# Fitting a minibinder to a DUF5085 protein

A helix, some neighbouring strands and the loops around them form the surface that this 88-residue minibinder covers. The target is a DUF5085 domain-containing protein from Bacilli, and the binder meets it mainly with three strands of its own.

Target sequence: MKLKTRQFSLNNVIGFTATLNSKNDIFDQVSEMSTKFKEVLIQNGYYADTPIIFEYNPFEESNDITILSAVGNKINIVGENRSQFFYKERLDFTTDYFYRHYDQEETIPYNEIKKKIEEDKGIFLTIYHVLLDLDGDIVIDLYCEVDKL

Starting binder: GFDIEYDPDKNVYFVELKDKDGNTVKIWIFVDKDDDGNYKVLVFVLVFNDDGDIVIEDAQQYDKSVDEFDVDDAEDIIKDILKELGLN

Backbone model:
């Protein structure tokens, strides 16, 4: 397994927390919800044309995920957010634990990635997943957010 | 009654209304029937002030066990949301 160094950078990120029905077919569930979310954003004048992006920690028992979209322009939010929505002006980090999962690979090697992070004395925080269509193949890019003590 | 719009291609119910403070409330109710015959409901709520800033946003997700989801079910959901968010 080869992990790479990559920068993850999004500006004007809006997202909501959703619950998966099961940990099977995660990407189909996320795609369906993300499409609906992006349509709402577009109808309200936001540029929501990024790939499907979600945050998911596979090592938690919860089936909760956070579906993200970068909206291309600043959102003015002046009230209190509800627990299922969030907004960040900037989500930006560099990771040495980037992994590209191809559709031919049956499973994403989450345990192997976490083991490598821990061997390097890092603290695993979460994973940002970017779903891409490359020449008709679904590819999932994993950006692991890691805290170093 | 609410003036509920329905898009049969996307199976979404939409309403736009004013809350008690004059803010604009928009609610989308996306409905899909699962393989077991239950309805999966995903709701988005955005509330805008007169300047166009978002003052409330919410999302809700749940199952609904009815034989047929229709506009009366959407109306009940809208009423519950307005009460929960204190907008009525």
């Amino acid at each position: 397994m080869k992990l790479k160094t990559r920068q993850f950078s999004l500006n004007n990120v809006i997202g909501f927390t959703a619950t998966l029905n099961s940990k099977n077919d995660i990407f189909d569930q996320v795609s369906e919800m993300s499409t609906k979310f992006k349509e709402v954003l577009i109808q309200n004048g936001y540029y929501a044309d990024t790939p499907i992006i979600f945050e998911y920690n596979p090592f938690e028992e919860s089936n909760d995920i956070t579906i993200l979209s970068a909206v291309g322009n600043k959102i003015n939010i002046v009230g209190e957010n509800r627990s299922q929505f969030f907004y960040k002006e900037r989500l930006d980090f560099t990771t040495d634990y980037f992994y590209r999962h191809y559709d031919q690979e049956e499973t994403i090697p989450y345990n192997e990635i976490k083991k490598k992070i821990e061997e390097d004395k890092g603290i695993f925080l979460t994973i940002y997943h970017v779903l891409l269509d490359l020449d008709g193949d679904i590819v999932i890019d994993l950006y692991c957010e890691v805290d170093k003590l | 009654g609410f003036d509920i719009e329905y898009d049969p291609d996307k199976n979404v119910y939409f309403v736009e209304l004013k809350d008690k403070d004059g803010n604009t409330v928009k609610i989308w109710i996306f409905v899909d029937k699962d393989d077991d015959g239950n309805y999966k409901v995903l709701v988005f709520v955005l509330v805008f002030n007169d300047d166009g800033d978002i003052v409330i946003e919410d999302a809700q997700q749940y199952d609904k066990s009815v034989d047929e989801f229709d506009v009366d079910d959407a109306e009940d959901i809208i009423k519950d949301i307005l009460k929960e968010l204190g907008l009525n």

All structures and outcomes here come from computer prediction, and none was measured at the bench. Mutations are always in the binder, and each mutant is compared with the parent, the best design so far.

## The binder's sheet and its rim

Problem: What do p.Lys40Glu and p.Ala59Gln do together? Binder Lys40 grazes target Asn21, while Ala59 rests against target Phe16 and Phe85.

Solution: Predicted affinity is lower, so the parent stays. Glu40 still grazes Asn21, and Gln59 keeps Phe16 but loses Phe85. A polar amide may suit this aromatic patch poorly, though the charge reversal could also contribute.

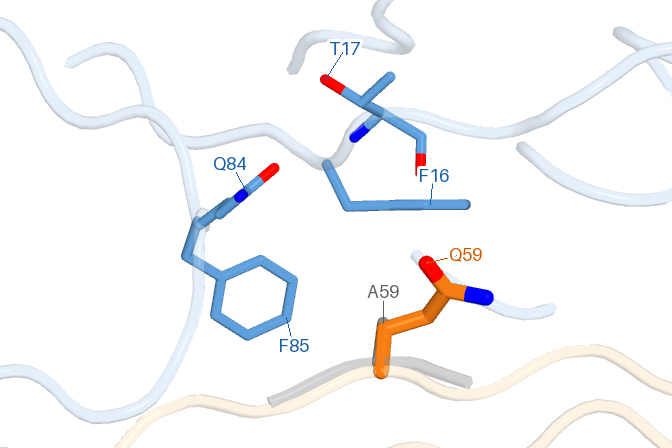
The p.Ala59Gln site, with the old side chain gray, the new one orange, and target Phe16, Thr17, Gln84 and Phe85 blue. Here and below, any dashes link polar atoms that lie close in one sampled model; the text follows the consensus of the predictions, so the two can differ.

Problem: Binder Phe30 lies against Lys36 and Val40 on the target helix. How does p.Phe30Arg fare?

Solution: The modelled interaction gets far weaker, and the mutant cannot be placed reliably on the target. Arginine probably gives up nonpolar contact with Val40 while bringing a positive charge close to Lys36.

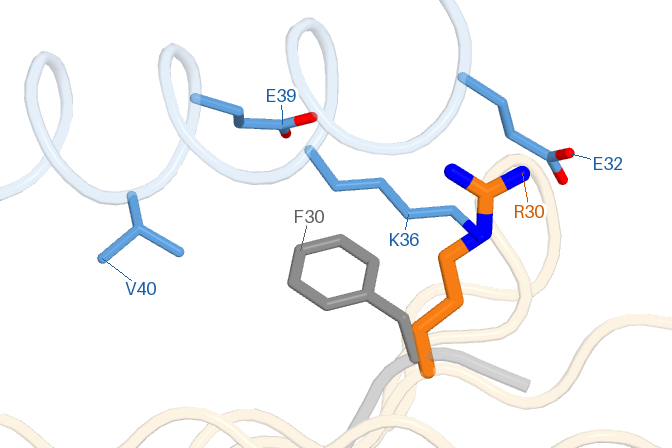
The p.Phe30Arg mutant laid onto the parent's pose, near target Glu32, Lys36, Glu39 and Val40.

Problem: What follows from combining p.Lys10Glu, p.Phe30Met and p.Ile54Leu? Binder Lys10 forms a salt bridge with target Glu39, Phe30 covers the helix, and the Ile54 backbone hydrogen-bonds to the backbone of target Asn76 and Val78.

Solution: Predicted affinity is much lower, with no trustworthy structure for the complex. Repulsion between Glu10 and target Glu39 is plausible, as is a cost for removing the ring, but the three effects cannot be separated.

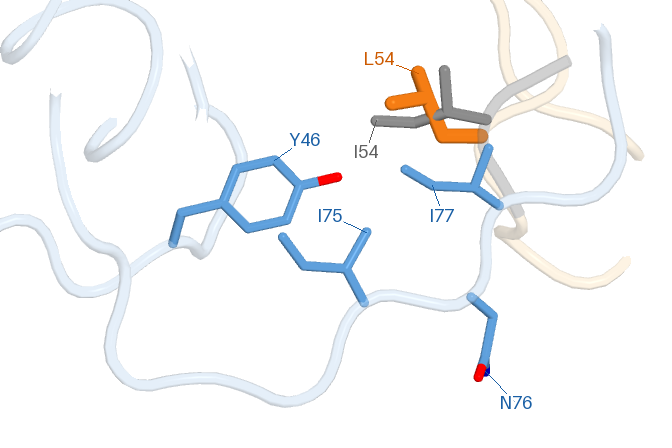
The p.Ile54Leu site beside target Tyr46, Ile75, Asn76 and Ile77.

## Along the target's strands and helix

Problem: Binder Leu46 just reaches target Val40 and Asn44, while Asp53 hydrogen-bonds to target Asn76 and touches Val78. What happens with p.Leu46Gln and p.Asp53Thr?

Solution: This pair makes the modelled interaction far weaker and leaves the binder's placement uncertain. Glutamine may be too polar beside Val40, or branched threonine may fit awkwardly; neither is tested alone.

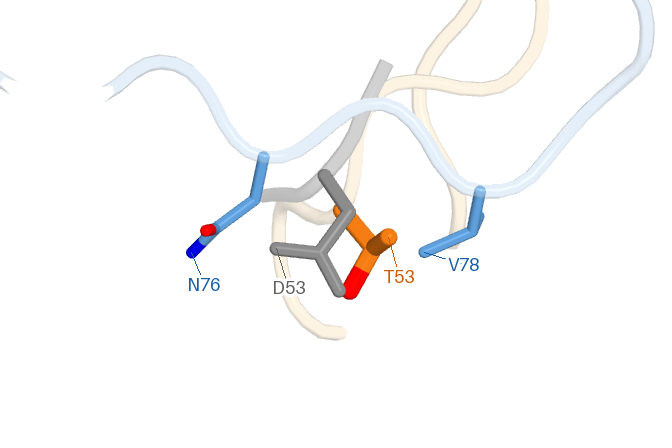
The p.Asp53Thr mutation overlaid on the parent's pose, with target Asn76 and Val78.

Problem: What does p.Asp53Leu do alone, replacing that same contact with target Asn76 and Val78?

Solution: Predicted affinity drops, and the starting design remains the parent. Leu53 only skims the target, and binder Ile54 loses its backbone hydrogen bond to Asn76. The bulky, forked side chain may disturb the pairing of the strands.

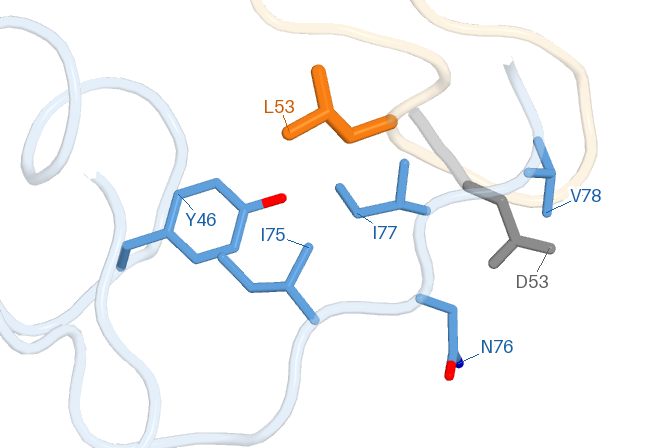
The p.Asp53Leu site with target Tyr46 and Ile75 through Val78.

Problem: Binder Glu57 sits against target Ile77, Asn81 and Phe85. What is the effect of p.Glu57Met?

Solution: The modelled interaction gets stronger, and this mutant becomes the parent. Met57 keeps Ile77 and Phe85 and trades Asn81 for target Ile14. Burying a carboxylate means stripping away tightly held water, so these hydrophobic neighbours probably favor an uncharged side chain.

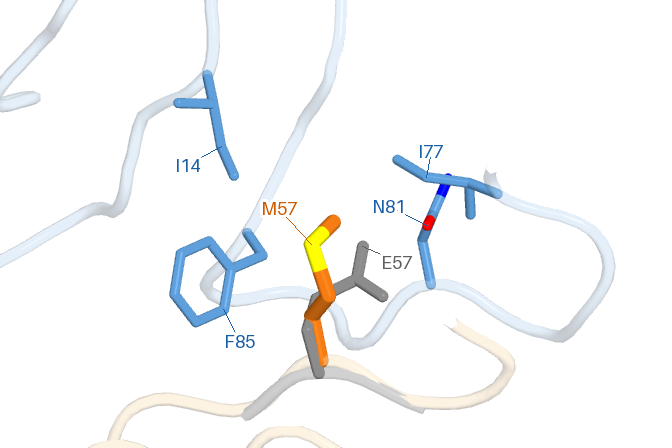
The p.Glu57Met site among target Ile14, Ile77, Asn81 and Phe85.

Problem: Next door, binder Asp58 leans on target Arg82. How does p.Asp58Gly compare?

Solution: Predicted affinity is lower, so aspartate stays. Gly58 makes only faint contact with target Arg82 and Ser83. Likely costs are the loss of a negative side chain near arginine and the flexibility that glycine brings to a strand.

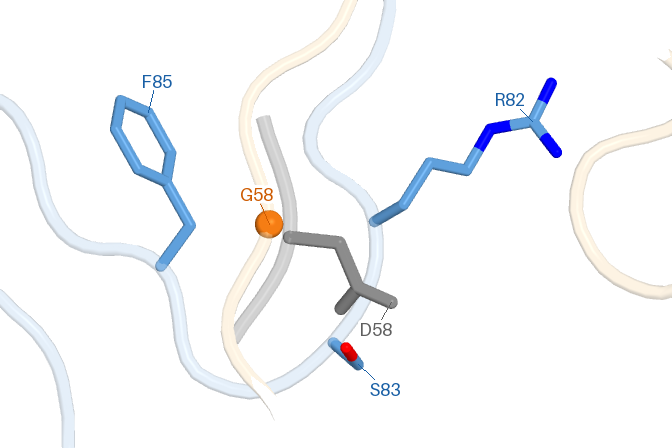
The p.Asp58Gly site near target Arg82, Ser83 and Phe85.

Problem: In the current parent, binder Leu46 contacts target Asn44. What comes of p.Leu46Val?

Solution: The modelled interaction weakens. Val46 scarcely reaches target Val40 and Asn44, while binder Met57 loses target Ile77 and binder Ala59 loses target Phe16. Valine appears too short to span the gap to the helix.

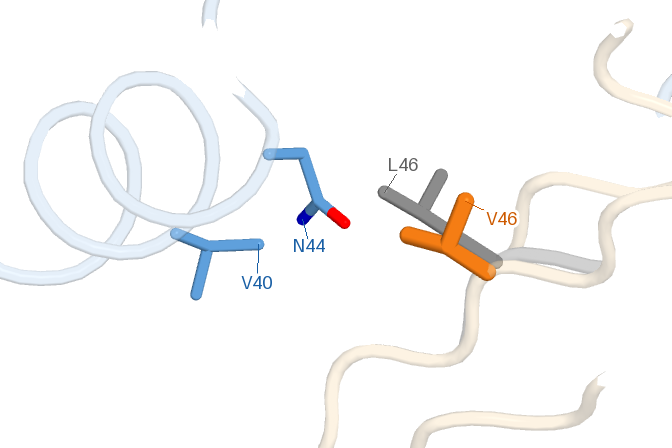
The p.Leu46Val site opposite target Val40 and Asn44.

Problem: What about p.Phe30Leu, p.Ile54Val and p.Ala59Gly together? Binder Phe30 covers target Lys36 and Val40, Ile54 touches target Tyr46 alongside its backbone pairing, and Ala59 meets target Phe16 and Phe85.

Solution: Predicted affinity falls sharply, and no dependable pose emerges. All three side chains shrink, so lost packing is a reasonable guess, although no single mutation can be blamed.

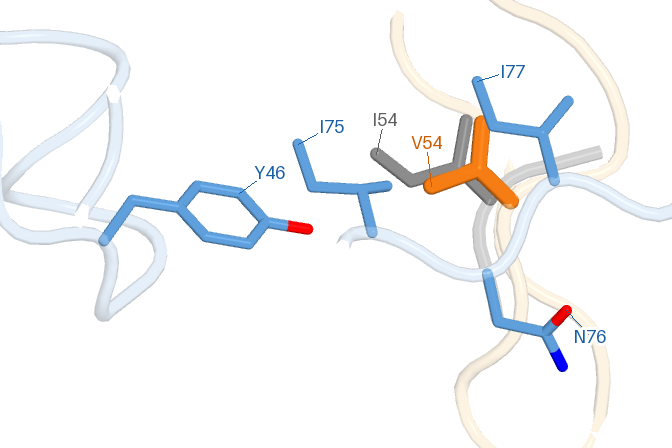
The p.Ile54Val site with target Tyr46, Ile75, Asn76 and Ile77.

## The helix and the edges of the interface

Problem: Binder Val12 has no steady target contact, Trp28 touches target Val40 and Asn44 and hydrogen-bonds to Gln43, and Phe48 rests on Asn44. How do p.Val12Tyr, p.Trp28Tyr and p.Phe48Tyr change things?

Solution: Predicted affinity is higher, and all three are carried forward. Tyr28 lies against Val40 and Gln43, Tyr28 and Tyr48 both hydrogen-bond to Asn44, and Tyr12 brushes target Glu39 and Gln43. Rings tipped with hydroxyls seem to suit this polar end of the helix, though the credit belongs to the group.

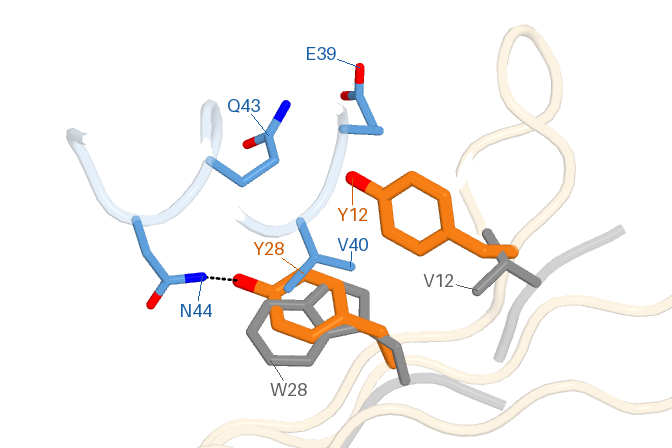
The p.Trp28Tyr and p.Val12Tyr sites beside target Glu39, Val40, Gln43 and Asn44.

Problem: What does p.Leu42Asn do where binder Leu42 meets target Met33 and Lys36?

Solution: The modelled interaction gets weaker, and leucine is retained. Asn42 keeps Lys36 but loses Met33, probably because a small amide is a poor partner for methionine's nonpolar side chain.

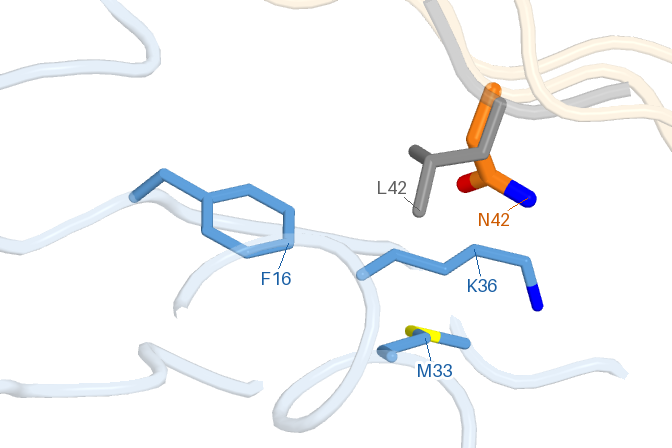
The p.Leu42Asn site with target Phe16, Met33 and Lys36.

Problem: Binder Val55 lightly touches target Val78. Where does p.Val55Arg leave the design?

Solution: Predicted affinity is about the same, and the parent stays. Arg55 only skims target Val78, Gly79 and Glu80, with no salt bridge. The position seems peripheral enough to tolerate a very different side chain.

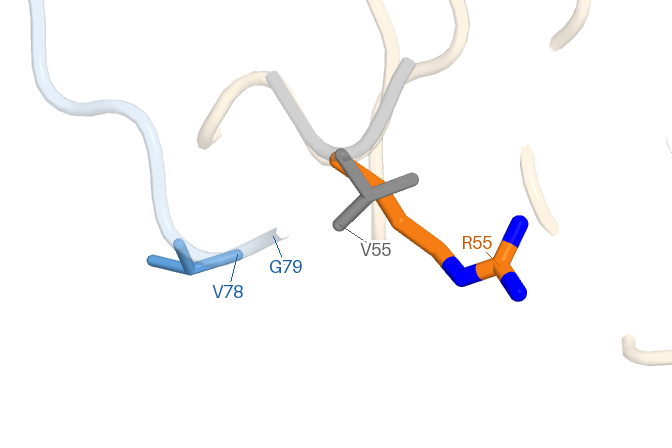
The p.Val55Arg site near target Val78 and Gly79.

## The centre of the interface

Problem: Binder Leu46 now grazes target Val40 and Asn44, and Ala59 contacts target Phe16. What happens with p.Leu46Phe and p.Ala59Phe?

Solution: The modelled interaction strengthens, giving a new parent. Phe46 settles against Val40 and Asn44, and Phe59 reaches target Phe16, Ala18 and Phe85. Binder Lys26 loses its hydrogen bond to Asn44, and binder Leu42 its contact with target Lys36. The rings probably fill enough space to outweigh those losses, but their separate shares are unknown.

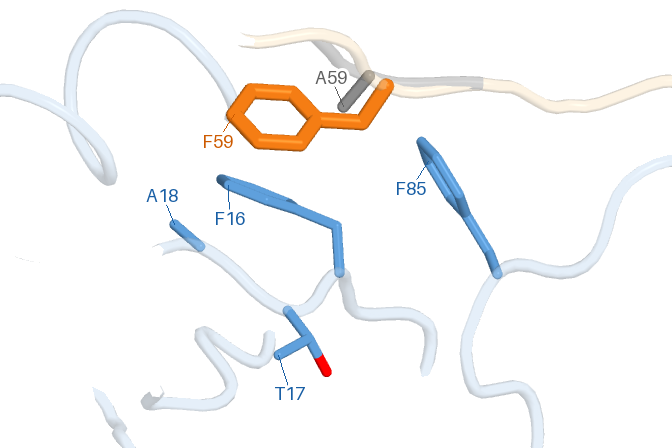
The p.Ala59Phe site among target Phe16, Thr17, Ala18 and Phe85.

Problem: How do p.Met57Leu and p.Phe59Pro fare together? Binder Met57 touches target Phe85, and Phe59 spans target Phe16, Ala18 and Phe85.

Solution: Predicted affinity is far lower. Leu57 keeps Phe85 and adds target Ile14, while Pro59 contacts target Phe16 and Gln84 but loses Ala18 and Phe85. Proline is the likelier cause, since it removes the aromatic ring and lacks the backbone NH that strands use to pair.

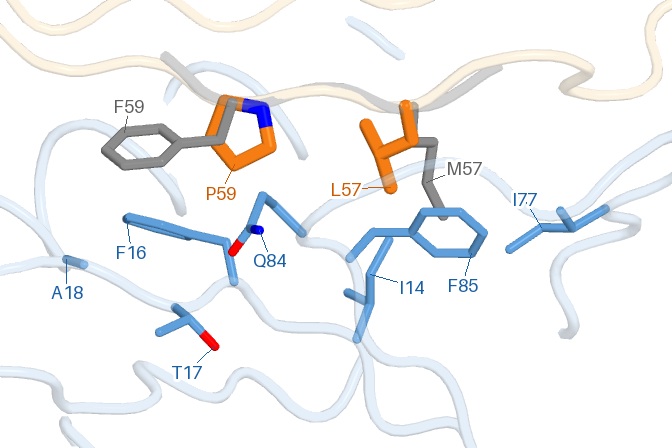
The p.Met57Leu and p.Phe59Pro sites, with target residues including Ile14, Phe16, Ala18, Gln84 and Phe85.

Problem: Binder Phe46 rests on target Val40 and Asn44. What does adding a hydroxyl through p.Phe46Tyr do?

Solution: The modelled interaction becomes much weaker. Tyr46 touches the same two residues, so the contacts do not explain the result. One possibility is that the hydroxyl is buried without room or a hydrogen-bond partner.

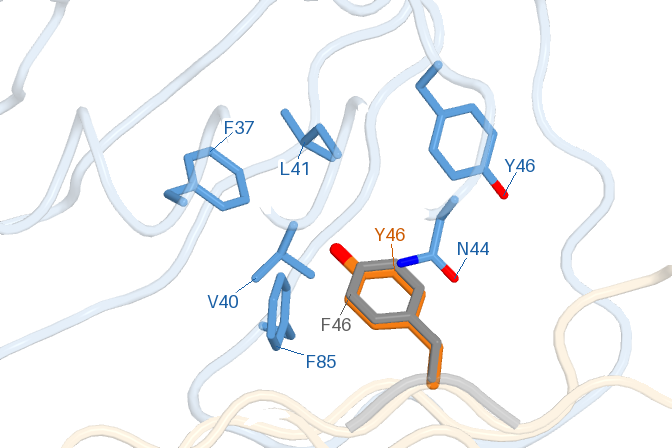
The p.Phe46Tyr site with target Phe37, Val40, Leu41, Asn44, Tyr46 and Phe85.

Problem: Binder Phe44 nestles among target Phe16, Lys36, Phe37 and Val40. What is the effect of p.Phe44Tyr?

Solution: Predicted affinity goes down, so phenylalanine stays. Tyr44 retains those neighbours and even adds a hydrogen bond to the backbone of target Met33. That bond may not repay the cost of moving a hydroxyl from water into a largely hydrophobic pocket.

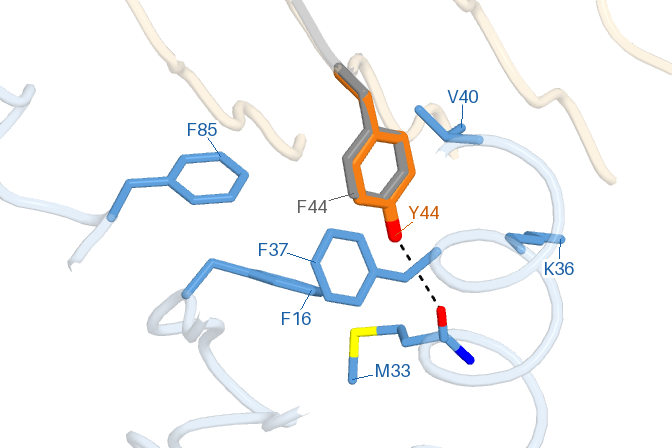
The p.Phe44Tyr site among target Phe16, Met33, Lys36, Phe37, Val40 and Phe85.

## The binder's pairing strand

Problem: Binder Asp53 now lies against target Asn76 and Val78 without its original hydrogen bond. What does p.Asp53Glu bring?

Solution: The modelled interaction is essentially unchanged, and the parent is kept. Glu53 touches the same pair, suggesting that the extra length is accommodated but finds nothing new.

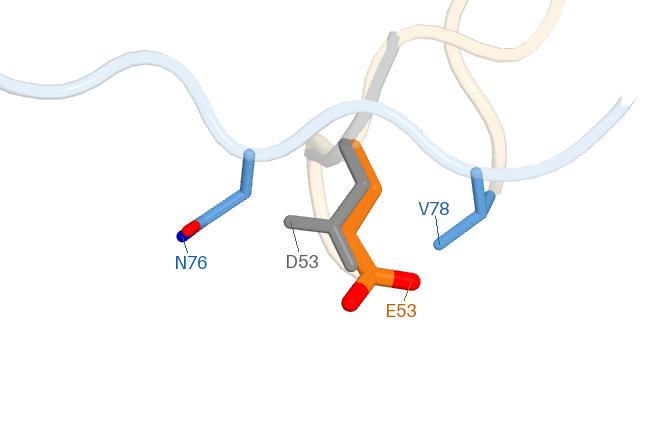
The p.Asp53Glu site beside target Asn76 and Val78.

Problem: What if p.Asp53Ala trims the side chain facing target Asn76 and Val78 to a methyl group?

Solution: Predicted affinity holds about level, and aspartate remains. Ala53 keeps both contacts, so the charge appears dispensable. The earlier cost of leucine may reflect its shape, although it was tested in a different parent.

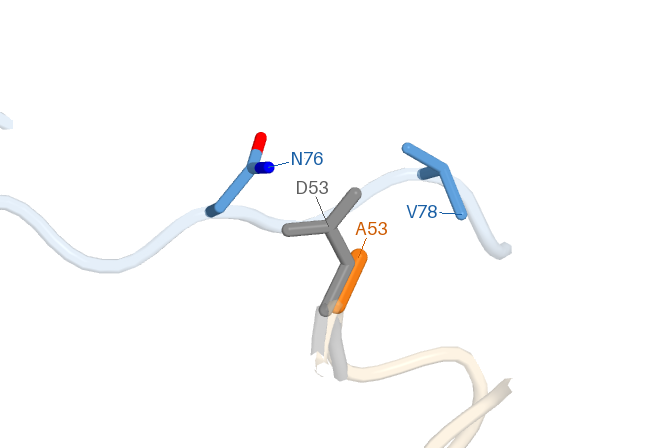
The p.Asp53Ala site beside target Asn76 and Val78.

Problem: Binder Met57 contacts target Phe85. How does p.Met57Leu behave by itself?

Solution: There is little change in the modelled interaction, so methionine stays. Leu57 touches target Ile14 and Phe85, and binder Phe46 gains target Leu41. Either hydrophobic side chain seems to serve, which points to proline as the source of the large loss when p.Met57Leu and p.Phe59Pro came together.

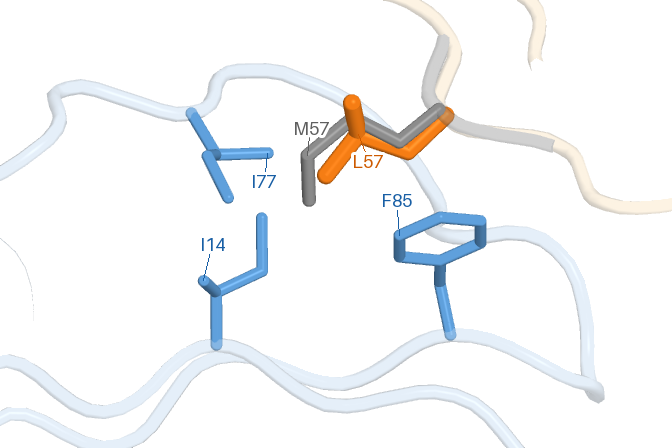
The p.Met57Leu site with target Ile14, Ile77 and Phe85.

## What this surface wants from a binder

The best design carries p.Val12Tyr, p.Trp28Tyr, p.Leu46Phe, p.Phe48Tyr, p.Glu57Met and p.Ala59Phe. Its predicted affinity is far higher than that of the starting binder, and its interface is modelled with confidence.

Final binder: GFDIEYDPDKNYYFVELKDKDGNTVKIYIFVDKDDDGNYKVLVFVFVYNDDGDIVIMDFQQYDKSVDEFDVDDAEDIIKDILKELGLN

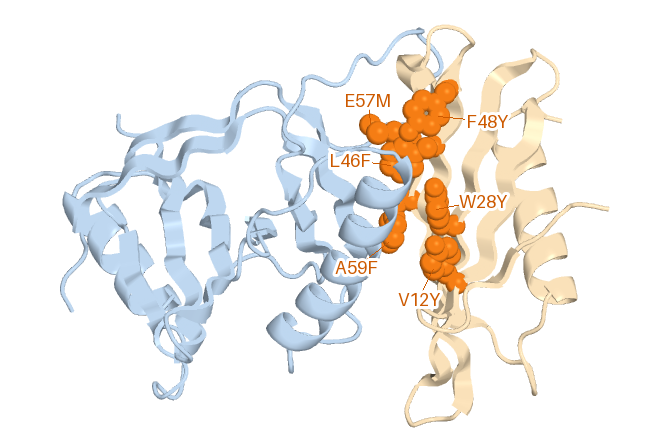
The whole final complex, with the target pale blue, the binder pale orange and side chains that differ from the start as orange spheres.

The predictions favor a hydrophobic centre. Binder Phe30, Phe44 and Phe46 gather around target Val40, with binder Leu42 against target Met33. Binder Phe59 covers target Phe16, Ala18 and Phe85, and either methionine or leucine suits position 57 beside it.

Around that centre, the favored design makes polar contacts. Binder Tyr28 and Tyr48 hydrogen-bond to target Asn44, and the Ile54 backbone pairs with target Asn76 and Val78. Binder Lys10 and Asp32 form salt bridges with target Glu39 and Lys36 respectively, though neither bridge is tested alone. There is some freedom at binder position 53, which accepts glutamate or alanine, and at 55, which accepts arginine.

The predictions argue against arginine at binder position 30, asparagine at 42, valine at 46, leucine at 53, glycine at 58 and, by inference, proline at 59. They also distinguish between similar rings: tyrosine is accepted by the polar end of the target helix, but at the central binder positions 44 and 46 they favor phenylalanine.